# Nanobody variants against a DUF4258 domain-containing protein

Target, a DUF4258 domain-containing protein: MELTIENLRTLASSGQIFLTAHSQARLYERGILLADIRQAIQSGKIIEYRPEDYRCPSCLVLGVNLAGRWLHVVCGIHEDALWIITAYWPDLDHWNATYTERKKKGE

Starting nanobody, numbered sequentially along the chain: QVQLVESGGGLVQPGGSLRLSCAASGRGADKYPLNWVRQPPGKGLEWVSGINGGIGLTTYADSVEGRFTIIRDNDKKMVYLQMTSLKTEDTAVYYCARTNSRTNELDYEGQGTQVTVSS

This is the structural model for those sequences.
């Protein structure tokens, strides 16, 4: 299955979303719920493609949760399943005001 | 400083249409995501739709997807919410709000505009 936003939305809607124990712990620390991730994928766009970022090709999705809060989700498709590598609430230390472009160091 | 002023509310019948306007004046109005939020009678605030001008991304709550369209006109410094197929459940005060990118929370600055969907 190709890594496209359409395929990500289809997999997120099917209800099967996979995380490692490590990823789950980080999401818990950040207060990010599975519902936040599902909504961000359904509402969002791929803003970066990362062919070498993990064991399989992955991408960065920018979307919103049900409260309209912006969320970055790093995810991929492996064996026709949606895997969440990480997710975080973007900040202005690393991203511009729309959370769409990375800042250069020393900005 | 961004200033947001809502208008265009009114009384409409179920199945009707209405377009809300948000005047987004001030320097930097296009730098932040803009949002529509509503407060139904006796209930809390509910996020409705957002627009991220950085990549042209529009987003919608499930309850309004397919019926509402958020539109930004940068030349006129306006954001609109085009509403169609209105339901009684859409009755609320509608607010325009910018995303505070420091906190990733919504800033409400206007008094809102009342939409009433009733027979």
């Amino acid at each position: 299955m190709e890594l496209t936003i359409e395929n990500l939305r289809t997999l997120a809607s099917s209800g099967q979303i996979f995380l490692t124990a490590h990823s789950q712990a980080r999401l818990y620390e950040r207060g990010i719920l599975l519902a936040d991730i599902r909504q961000a994928i359904q509402s969002g766009k791929i803003i970066e493609y990362r062919p070498e970022d993990y064991r399989c090709p992955s991408c960065l999705v920018l979307g919103v949760n049900l409260a309209g809060r912006w969320l970055h989700v790093v995810c991929g498709i492996h064996e026709d399943a949606l895997w969440i590598i990480t997710a975080y609430w973007p900040d202005l230390d690393h991203w511009n005001a729309t959370y769409t472009e990375r800042k250069k160091k020393g900005e | 400083q961004v200033q947001l002023v809502e208008s265009g509310g009114g009384l409409v019948q179920p199945g009707g249409s209405l377009r809300l306007s948000c005047a987004a004046s001030g320097r930097g109005a296009d730098k932040y995501p803009l949002n529509w939020v509503r407060q139904p009678p006796g209930k809390g605030l509910e996020w409705v739709s957002g627009i991220n001008g950085g990549i042209g991304l529009t987003t919608y709550a499930d309850s309004v997807e397919g019926r509402f369209t958020i539109i930004r006109d940068n030349d006129k410094k306006m954001v609109y919410l085009q509403m169609t197929s209105l339901k009684t459940e859409d009755t609320a005060v509608y607010y325009c709000a910018r995303t505070n990118s420091r906190t990733n929370e919504l800033d409400y600055e206007g008094q809102g505009t009342q939409v009433t969907v009733s027979s």

All structures and shifts in binding were computed from modelled interfaces, and none was measured.

## Gly56→Leu and Ser101→Arg

Binder Gly56, which grazed target Lys45, became leucine, and Ser101 became arginine. The serine had rested against target Leu92, Ala97 and Tyr99, hydrogen bonding to the last two. In the model, binding moved sharply downward, so the starting nanobody remained the working design. No reliable binding pose emerged, possibly because arginine was too long for the serine's niche.

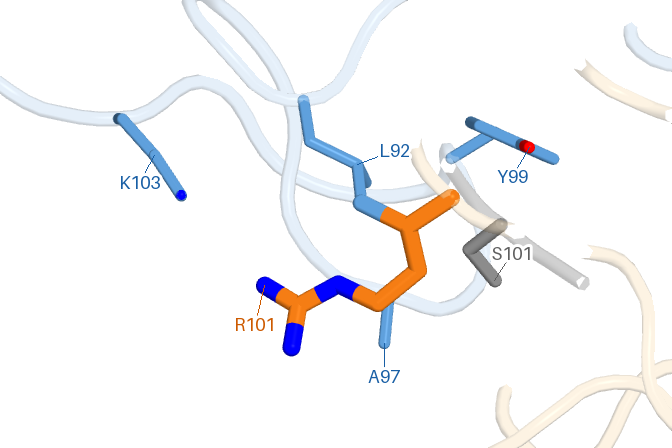
Ser101→Arg near target Leu92, Ala97 and Tyr99, with the old side chain gray, the new one orange and target residues blue. The close-ups each come from a single predicted structure, whose polar contacts are dashed; only those that persist from model to model count as bonds in the text.

## Gly54→Ala and Ser101→Pro

Alanine replaced binder Gly54, which lightly touched target Thr98 and Thr100, and proline replaced Ser101 beside target Leu92, Ala97 and Tyr99. This variant was predicted to engage the target more tightly and became the working design. Ala54 packed against target Thr98, and binder Thr99 gained contact with target Trp70. Pro101 lost the hydrogen bond to target Ala97 but kept its packing on Leu92 and Ala97 and its backbone bond to Tyr99. Either change may have helped by stiffening a loop.

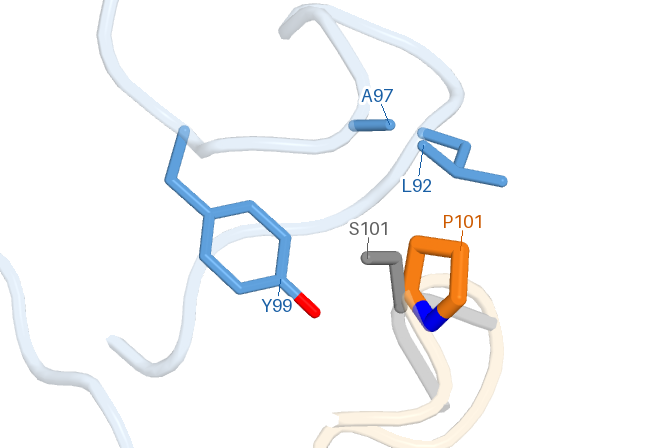
Ser101→Pro with target Leu92, Ala97 and Tyr99.

## Ala54→Asp and Leu57→Tyr

Binder Ala54, against target Thr98, became aspartate, while Leu57, against target Gly44, Lys45 and Trp70, became tyrosine. Computed binding was far weaker than for the working design, and neither change was kept. The model could not place the binder with confidence. An aromatic ring may have crowded the space that leucine filled, although the added charge could also have contributed.

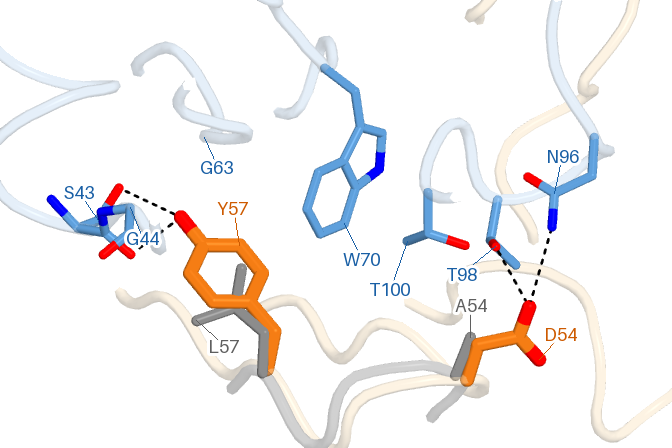
Leu57→Tyr and Ala54→Asp with target Gly44, Trp70, Thr98 and Thr100.

## Asn100→Ser and Pro101→Arg

Serine replaced binder Asn100, in marginal contact with target Tyr99, and arginine replaced Pro101, which lay on target Leu92 and Ala97. Modelled binding fell steeply relative to the working design, which was retained. No dependable complex was obtained. Arginine at 101 had now fared badly with different partner changes, suggesting that this largely nonpolar patch disfavored a long, charged side chain.

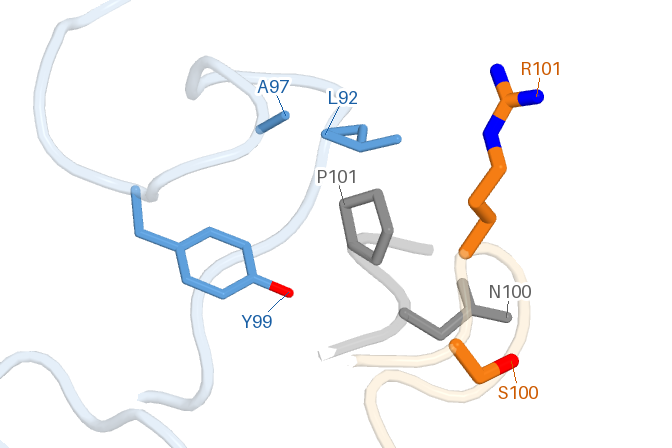
Pro101→Arg and Asn100→Ser laid onto the earlier design's pose, with target Leu92, Ala97 and Tyr99.

## Tyr32→Arg and Thr99→Asn

Binder Tyr32, touching target Ala97, became arginine, and Thr99, touching target Trp70, became asparagine. The variant was predicted to hold the target less tightly than the working design and was set aside. Arg32 still reached target Ala97, while Asn99 exchanged the tryptophan contact for a hydrogen bond to the backbone of target Gly68. Binder Trp47 and Ile55 gained packing, but Pro101 and Asn104 lost contacts around target Ala97 and Tyr99, which may have mattered more.

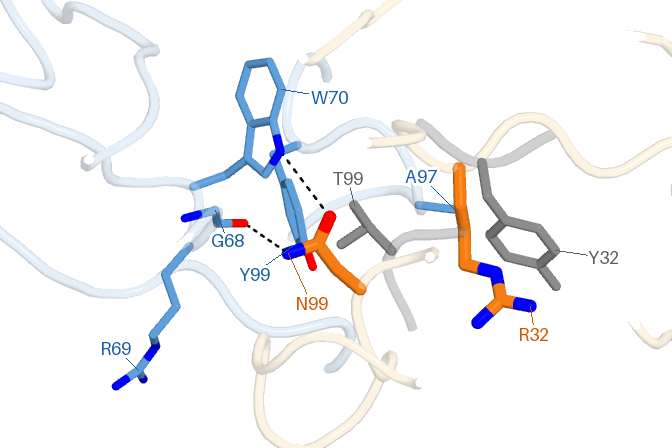
Thr99→Asn and Tyr32→Arg with target Gly68, Trp70, Ala97 and Tyr99.

## Ala29→Ile and Ala54→Asp

Isoleucine replaced binder Ala29, which had no persistent target contact, and aspartate replaced Ala54 beside target Thr98. The calculation gave weaker binding, leaving the working design unchanged. Ile29 also made no lasting contact, whereas Asp54 packed against and hydrogen bonded to target Thr98 and Thr100. These contacts did not explain the decline, though stripping water from a carboxylate can cost more than new bonds repay.

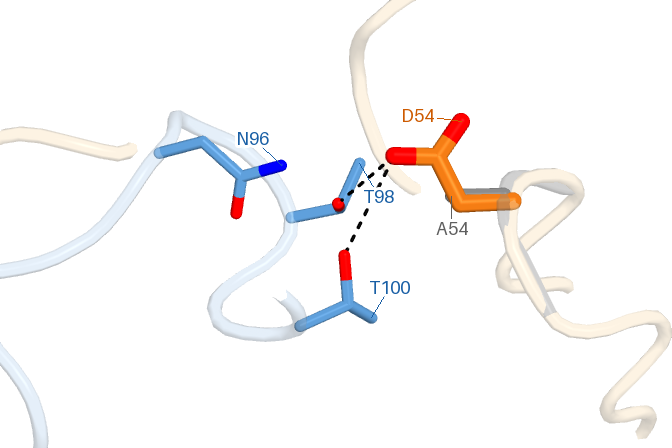
Ala54→Asp with target Asn96, Thr98 and Thr100.

## Asn100→Tyr and Asn104→Tyr

Binder Asn100 and Asn104 both became tyrosine. The former had only brushed target Tyr99, while the latter had nestled by target Trp70 and Tyr99 and hydrogen bonded to the Trp70 backbone. According to the model, binding dropped far below that of the working design, and the pair was discarded. No credible pose was found. Tyrosine probably could not reproduce the backbone bond of the compact Asn104, but that change was not tested alone.

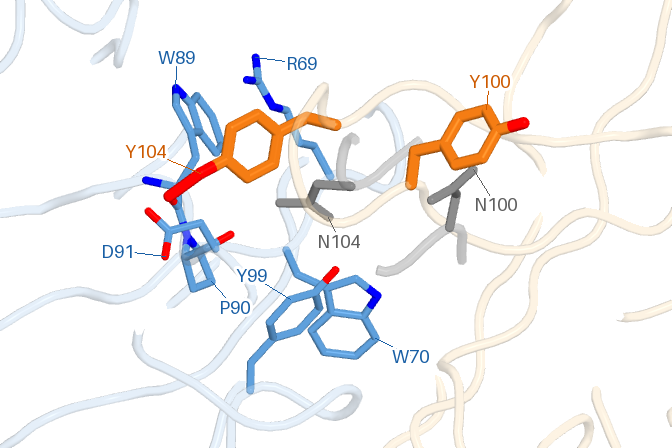
Asn104→Tyr and Asn100→Tyr with target Arg69, Trp70, Trp89 and Tyr99.

## Asn52→Leu and Asn100→Asp

Leucine replaced binder Asn52, which lay against target Trp70 and hydrogen bonded to the Thr98 backbone. Aspartate replaced binder Asn100 at the edge of target Tyr99. The variant was expected to bind much less tightly than the working design and was dropped. Its placement was uncertain. Leucine resembles asparagine in size but has no polar side-chain group, so loss of the hydrogen bond was a plausible cause.

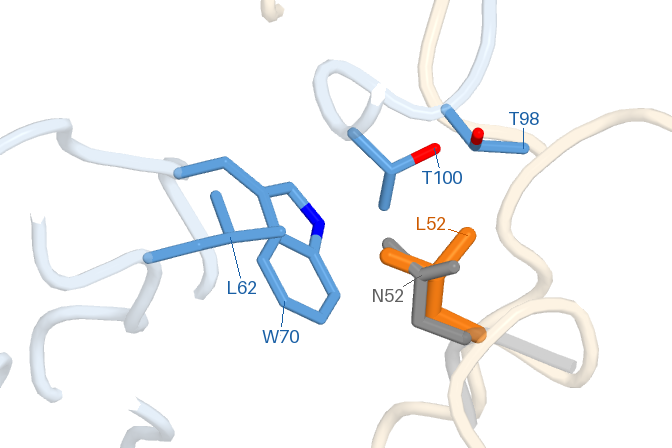
Asn52→Leu with target Leu62, Trp70, Thr98 and Thr100.

## Asn52→Met and Pro101→Ser

Binder Asn52, contacting target Trp70 and Thr98, became methionine, and Pro101, on target Leu92 and Ala97, reverted to serine. Much weaker binding was computed, and the working design stood. The model settled on no clear pose. Because Ser101 had supported a defined interface in the starting nanobody, removal of the Asn52 amide seemed the likelier explanation.

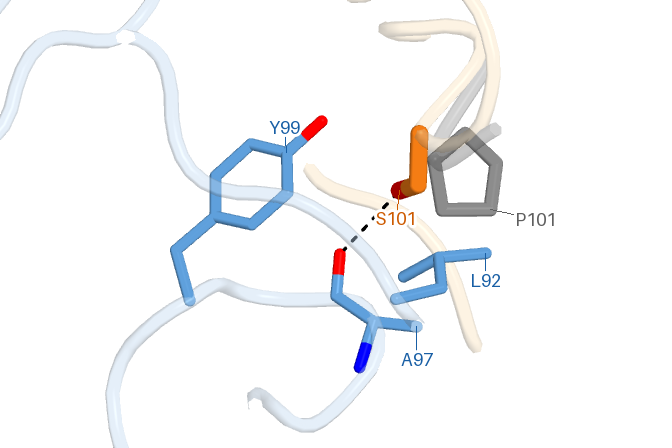
Pro101→Ser with target Leu92, Ala97 and Tyr99.

## Ala54→His and Leu57→Trp

Histidine replaced binder Ala54 next to target Thr98, and tryptophan replaced Leu57 next to target Gly44, Lys45 and Trp70. Predicted binding declined sharply from the working design, so neither was adopted. His54 stayed on target Thr98 and hydrogen bonded to Glu101, while Trp57 met target Lys45, Leu62 and Trp70. Binder Ile55, however, lost its backbone bond to target Lys45, suggesting that the added bulk displaced the loop from that strand.

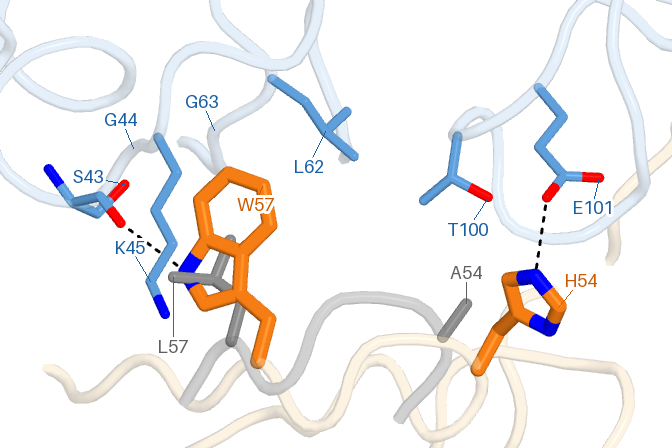
Leu57→Trp and Ala54→His with target Gly44, Lys45, Leu62 and Glu101.

## Pro101→Asp and Arg102→Lys

Binder Pro101, seated on target Leu92 and Ala97, became aspartate, and Arg102, which skimmed target Leu92, became lysine. This binder was modelled as engaging far less tightly than the working design and was not pursued. It had no trustworthy pose. Since lysine preserved the charge at 102, a carboxylate facing nonpolar side chains at 101 was the more probable problem.

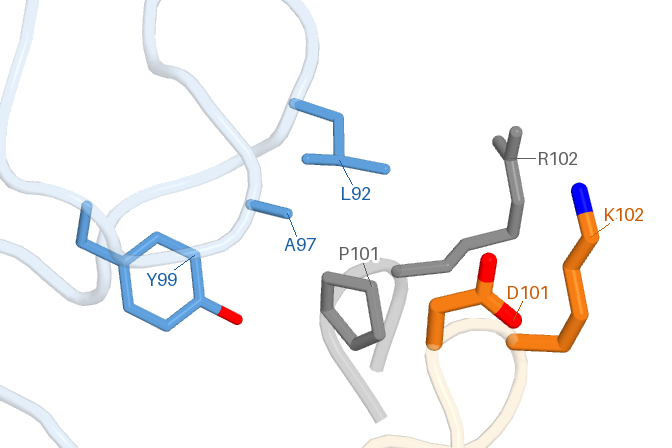
Pro101→Asp and Arg102→Lys laid onto the earlier design's pose, with target Leu92, Ala97 and Tyr99.

## Ala54→Asp and Thr58→Lys

Aspartate replaced binder Ala54 at target Thr98, and lysine replaced Thr58, which just reached target Ser43. Binding was computed to be weaker than for the working design, and both changes were rejected. Asp54 packed against and hydrogen bonded to target Thr98, Lys58 found no stable partner, and binder Thr59 picked up target Ser43. Aspartate had again added a bond in a poorer variant, consistent with a penalty for partly burying its charge.

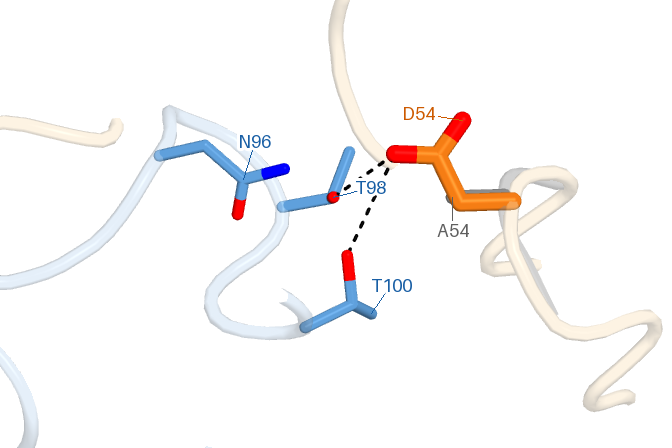
Ala54→Asp beside target Asn96, Thr98 and Thr100.

## Leu57→Tyr and Thr99→Asn

Binder Leu57 became tyrosine and Thr99 became asparagine. Both had touched target Trp70, and the leucine had also met target Gly44 and Lys45. The model put binding far below that of the working design, which was kept. No confident arrangement resulted. Asn99 had allowed a defined complex when paired with Arg32, so tyrosine appeared to be the more disruptive change.

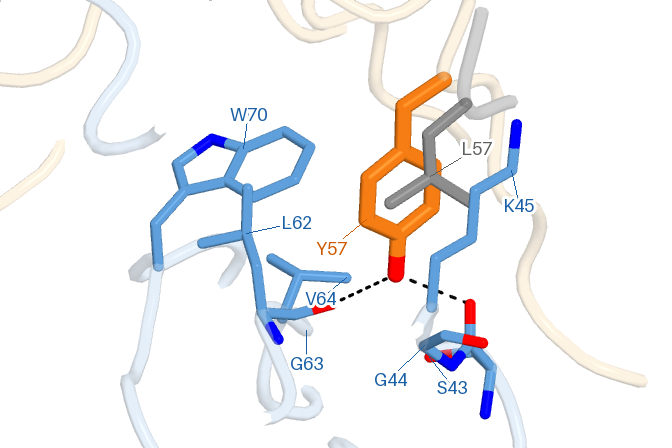
Leu57→Tyr with target Gly44, Lys45, Leu62 and Trp70.

## Leu57→Tyr and Thr99→Phe

The same binder neighbors of target Trp70 were changed, Leu57 to tyrosine and Thr99 to phenylalanine. The variant was predicted to bind much less tightly than the working design and was not retained. It could not be positioned reliably. Aromatic rings can stack on tryptophan when space allows, but the recurring result with Tyr57 suggested too little room at that position.

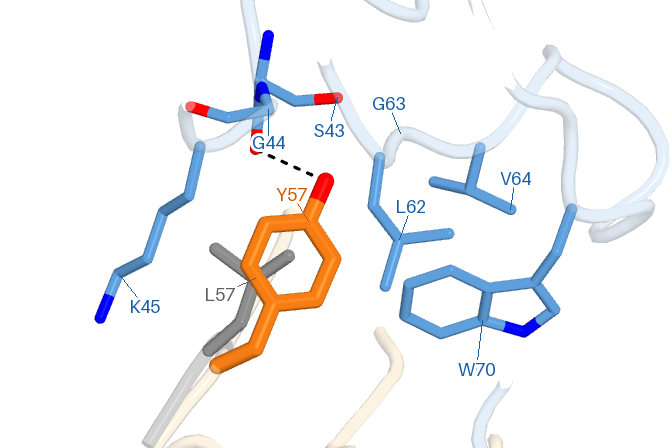
Leu57→Tyr among target Ser43, Lys45, Val64 and Trp70.

## Ala54→Pro and Leu57→Glu

Proline replaced binder Ala54 at target Thr98, and glutamate replaced Leu57 at target Gly44, Lys45 and Trp70. The computation returned far weaker binding, so the working design carried on. The pose was unresolved. Glutamate may have put charge into a site suited to hydrocarbon, despite the nearby lysine, and proline may have distorted the loop.

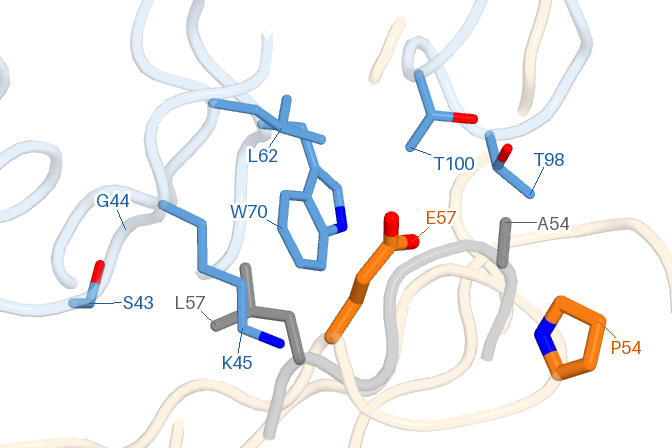
Leu57→Glu and Ala54→Pro with target Lys45, Leu62, Trp70 and Thr98.

## Ile55→Val and Asn100→Ile

Binder Ile55, which touched target Thr100 and formed a backbone hydrogen bond to Lys45, was shortened to valine. Binder Asn100, at the fringe of target Tyr99, became isoleucine. Modelled binding moved downward from the working design, and the variant was set aside. Both new residues preserved the old contacts, and binder Leu57 and Thr59 gained packing, so the contacts did not account for the loss.

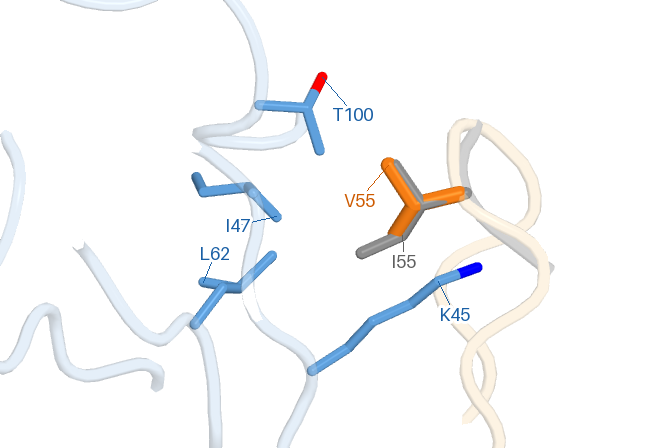
Ile55→Val with target Lys45, Ile47, Leu62 and Thr100.

## Gly56→Asn and Leu106→Phe

Asparagine replaced binder Gly56 and phenylalanine replaced Leu106, which had only grazed target Lys45 and Ala67, respectively. The variant was predicted to engage more tightly than the working design and took its place. Asn56 took over from Ile55 in forming a backbone bond to target Lys45, Phe106 lay against target Gly68, and binder Leu57 reached target Leu62. A flat ring may have suited the exposed backbone at glycine, although the two contributions were not separated.

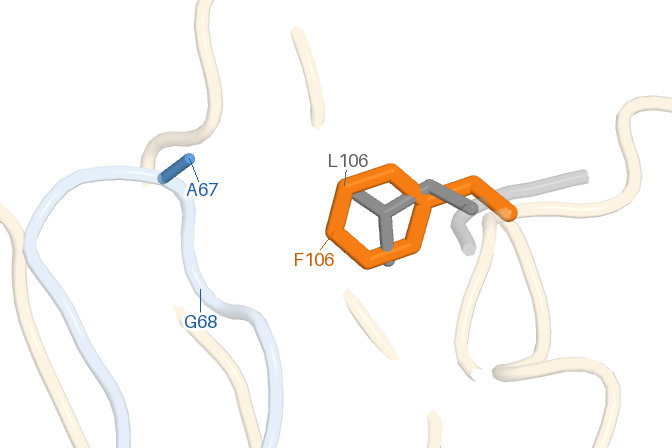
Leu106→Phe with target Ala67 and Gly68.

## Ile55→Asp and Thr99→Val

Binder Ile55, against target Thr100, became aspartate, and Thr99, against target Trp70, became valine. Computed binding was far weaker than for the new working design, and neither change was carried forward. No convincing complex formed. Valine is close to threonine in shape, so the likelier cause was a charge introduced near hydrophobic target Ile47 and Leu62.

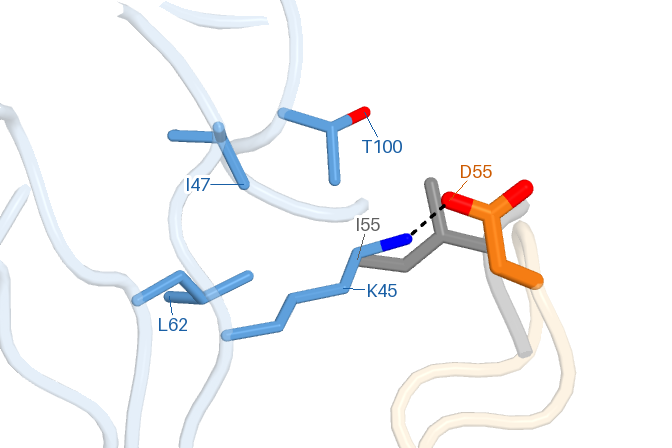
Ile55→Asp with target Lys45, Ile47, Leu62 and Thr100.

## Tyr32→Asp and Ala54→Gly

Binder Tyr32, resting on target Ala97, became aspartate, and Ala54, resting on target Thr98, reverted to glycine. In the model, binding moved upward, and this variant became the working design. Both new residues touched the target only lightly, and binder Leu57 lost target Leu62. Binder Ile55, however, regained its backbone bond to target Lys45 and packed against Lys45 and Ile47. The smaller residues may have let that loop settle against the strand, though neither could be credited alone.

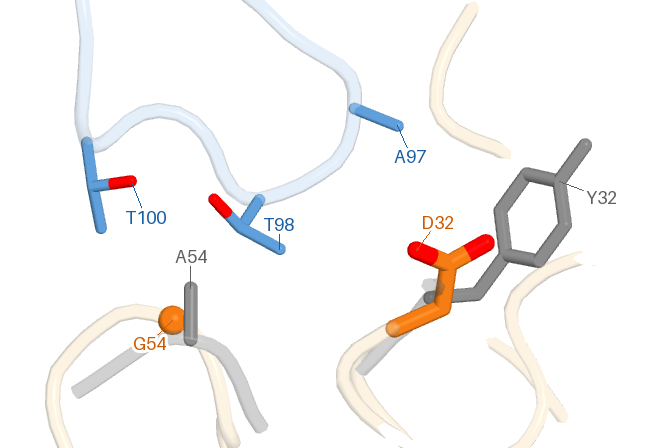
Ala54→Gly and Tyr32→Asp with target Ala97, Thr98 and Thr100.

## The design with Tyr32→Asp, Gly56→Asn, Ser101→Pro and Leu106→Phe

Highest-ranked sequence: QVQLVESGGGLVQPGGSLRLSCAASGRGADKDPLNWVRQPPGKGLEWVSGINGGINLTTYADSVEGRFTIIRDNDKKMVYLQMTSLKTEDTAVYYCARTNPRTNEFDYEGQGTQVTVSS

With these four net changes, the nanobody was predicted to bind far better than the start, through a confidently modelled interface.

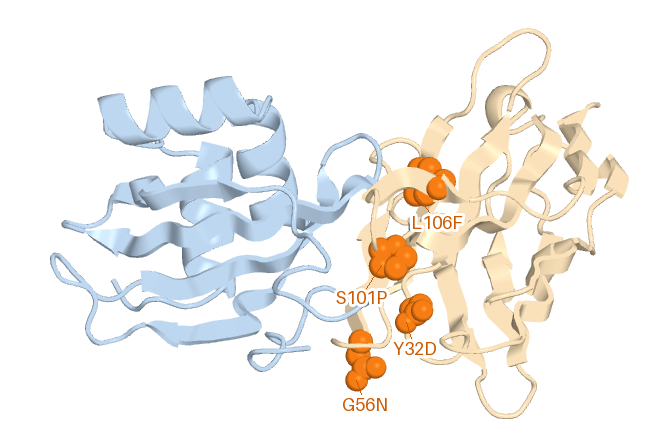
The final complex, with the target pale blue, the binder pale orange and side chains differing from the start as orange spheres.

The predictions favored a binder that surrounded target Trp70, using Pro33, Asn52, Leu57, Thr99 and Asn104. Compact amides at binder positions 52 and 104 bonded to the backbones of target Thr98 and Trp70. Aliphatic side chains suited binder positions 55 and 57, while Ile55 and Asn56 made backbone bonds to target Lys45. On the flanks, compact Pro101 fitted target Leu92 and Ala97, and aromatic Trp47 and Phe106 covered the region around target Gly68. Binder position 54 did best as glycine or alanine.

The predictions argued against replacing binder Asn52 or Asn104, against aromatic or acidic residues at 57, and against charge at 54, 55 or 101. Because changes came in pairs, these preferences remained inferences. Overall, the model appeared to favor close fit and intact backbone hydrogen bonds over additional side-chain contacts.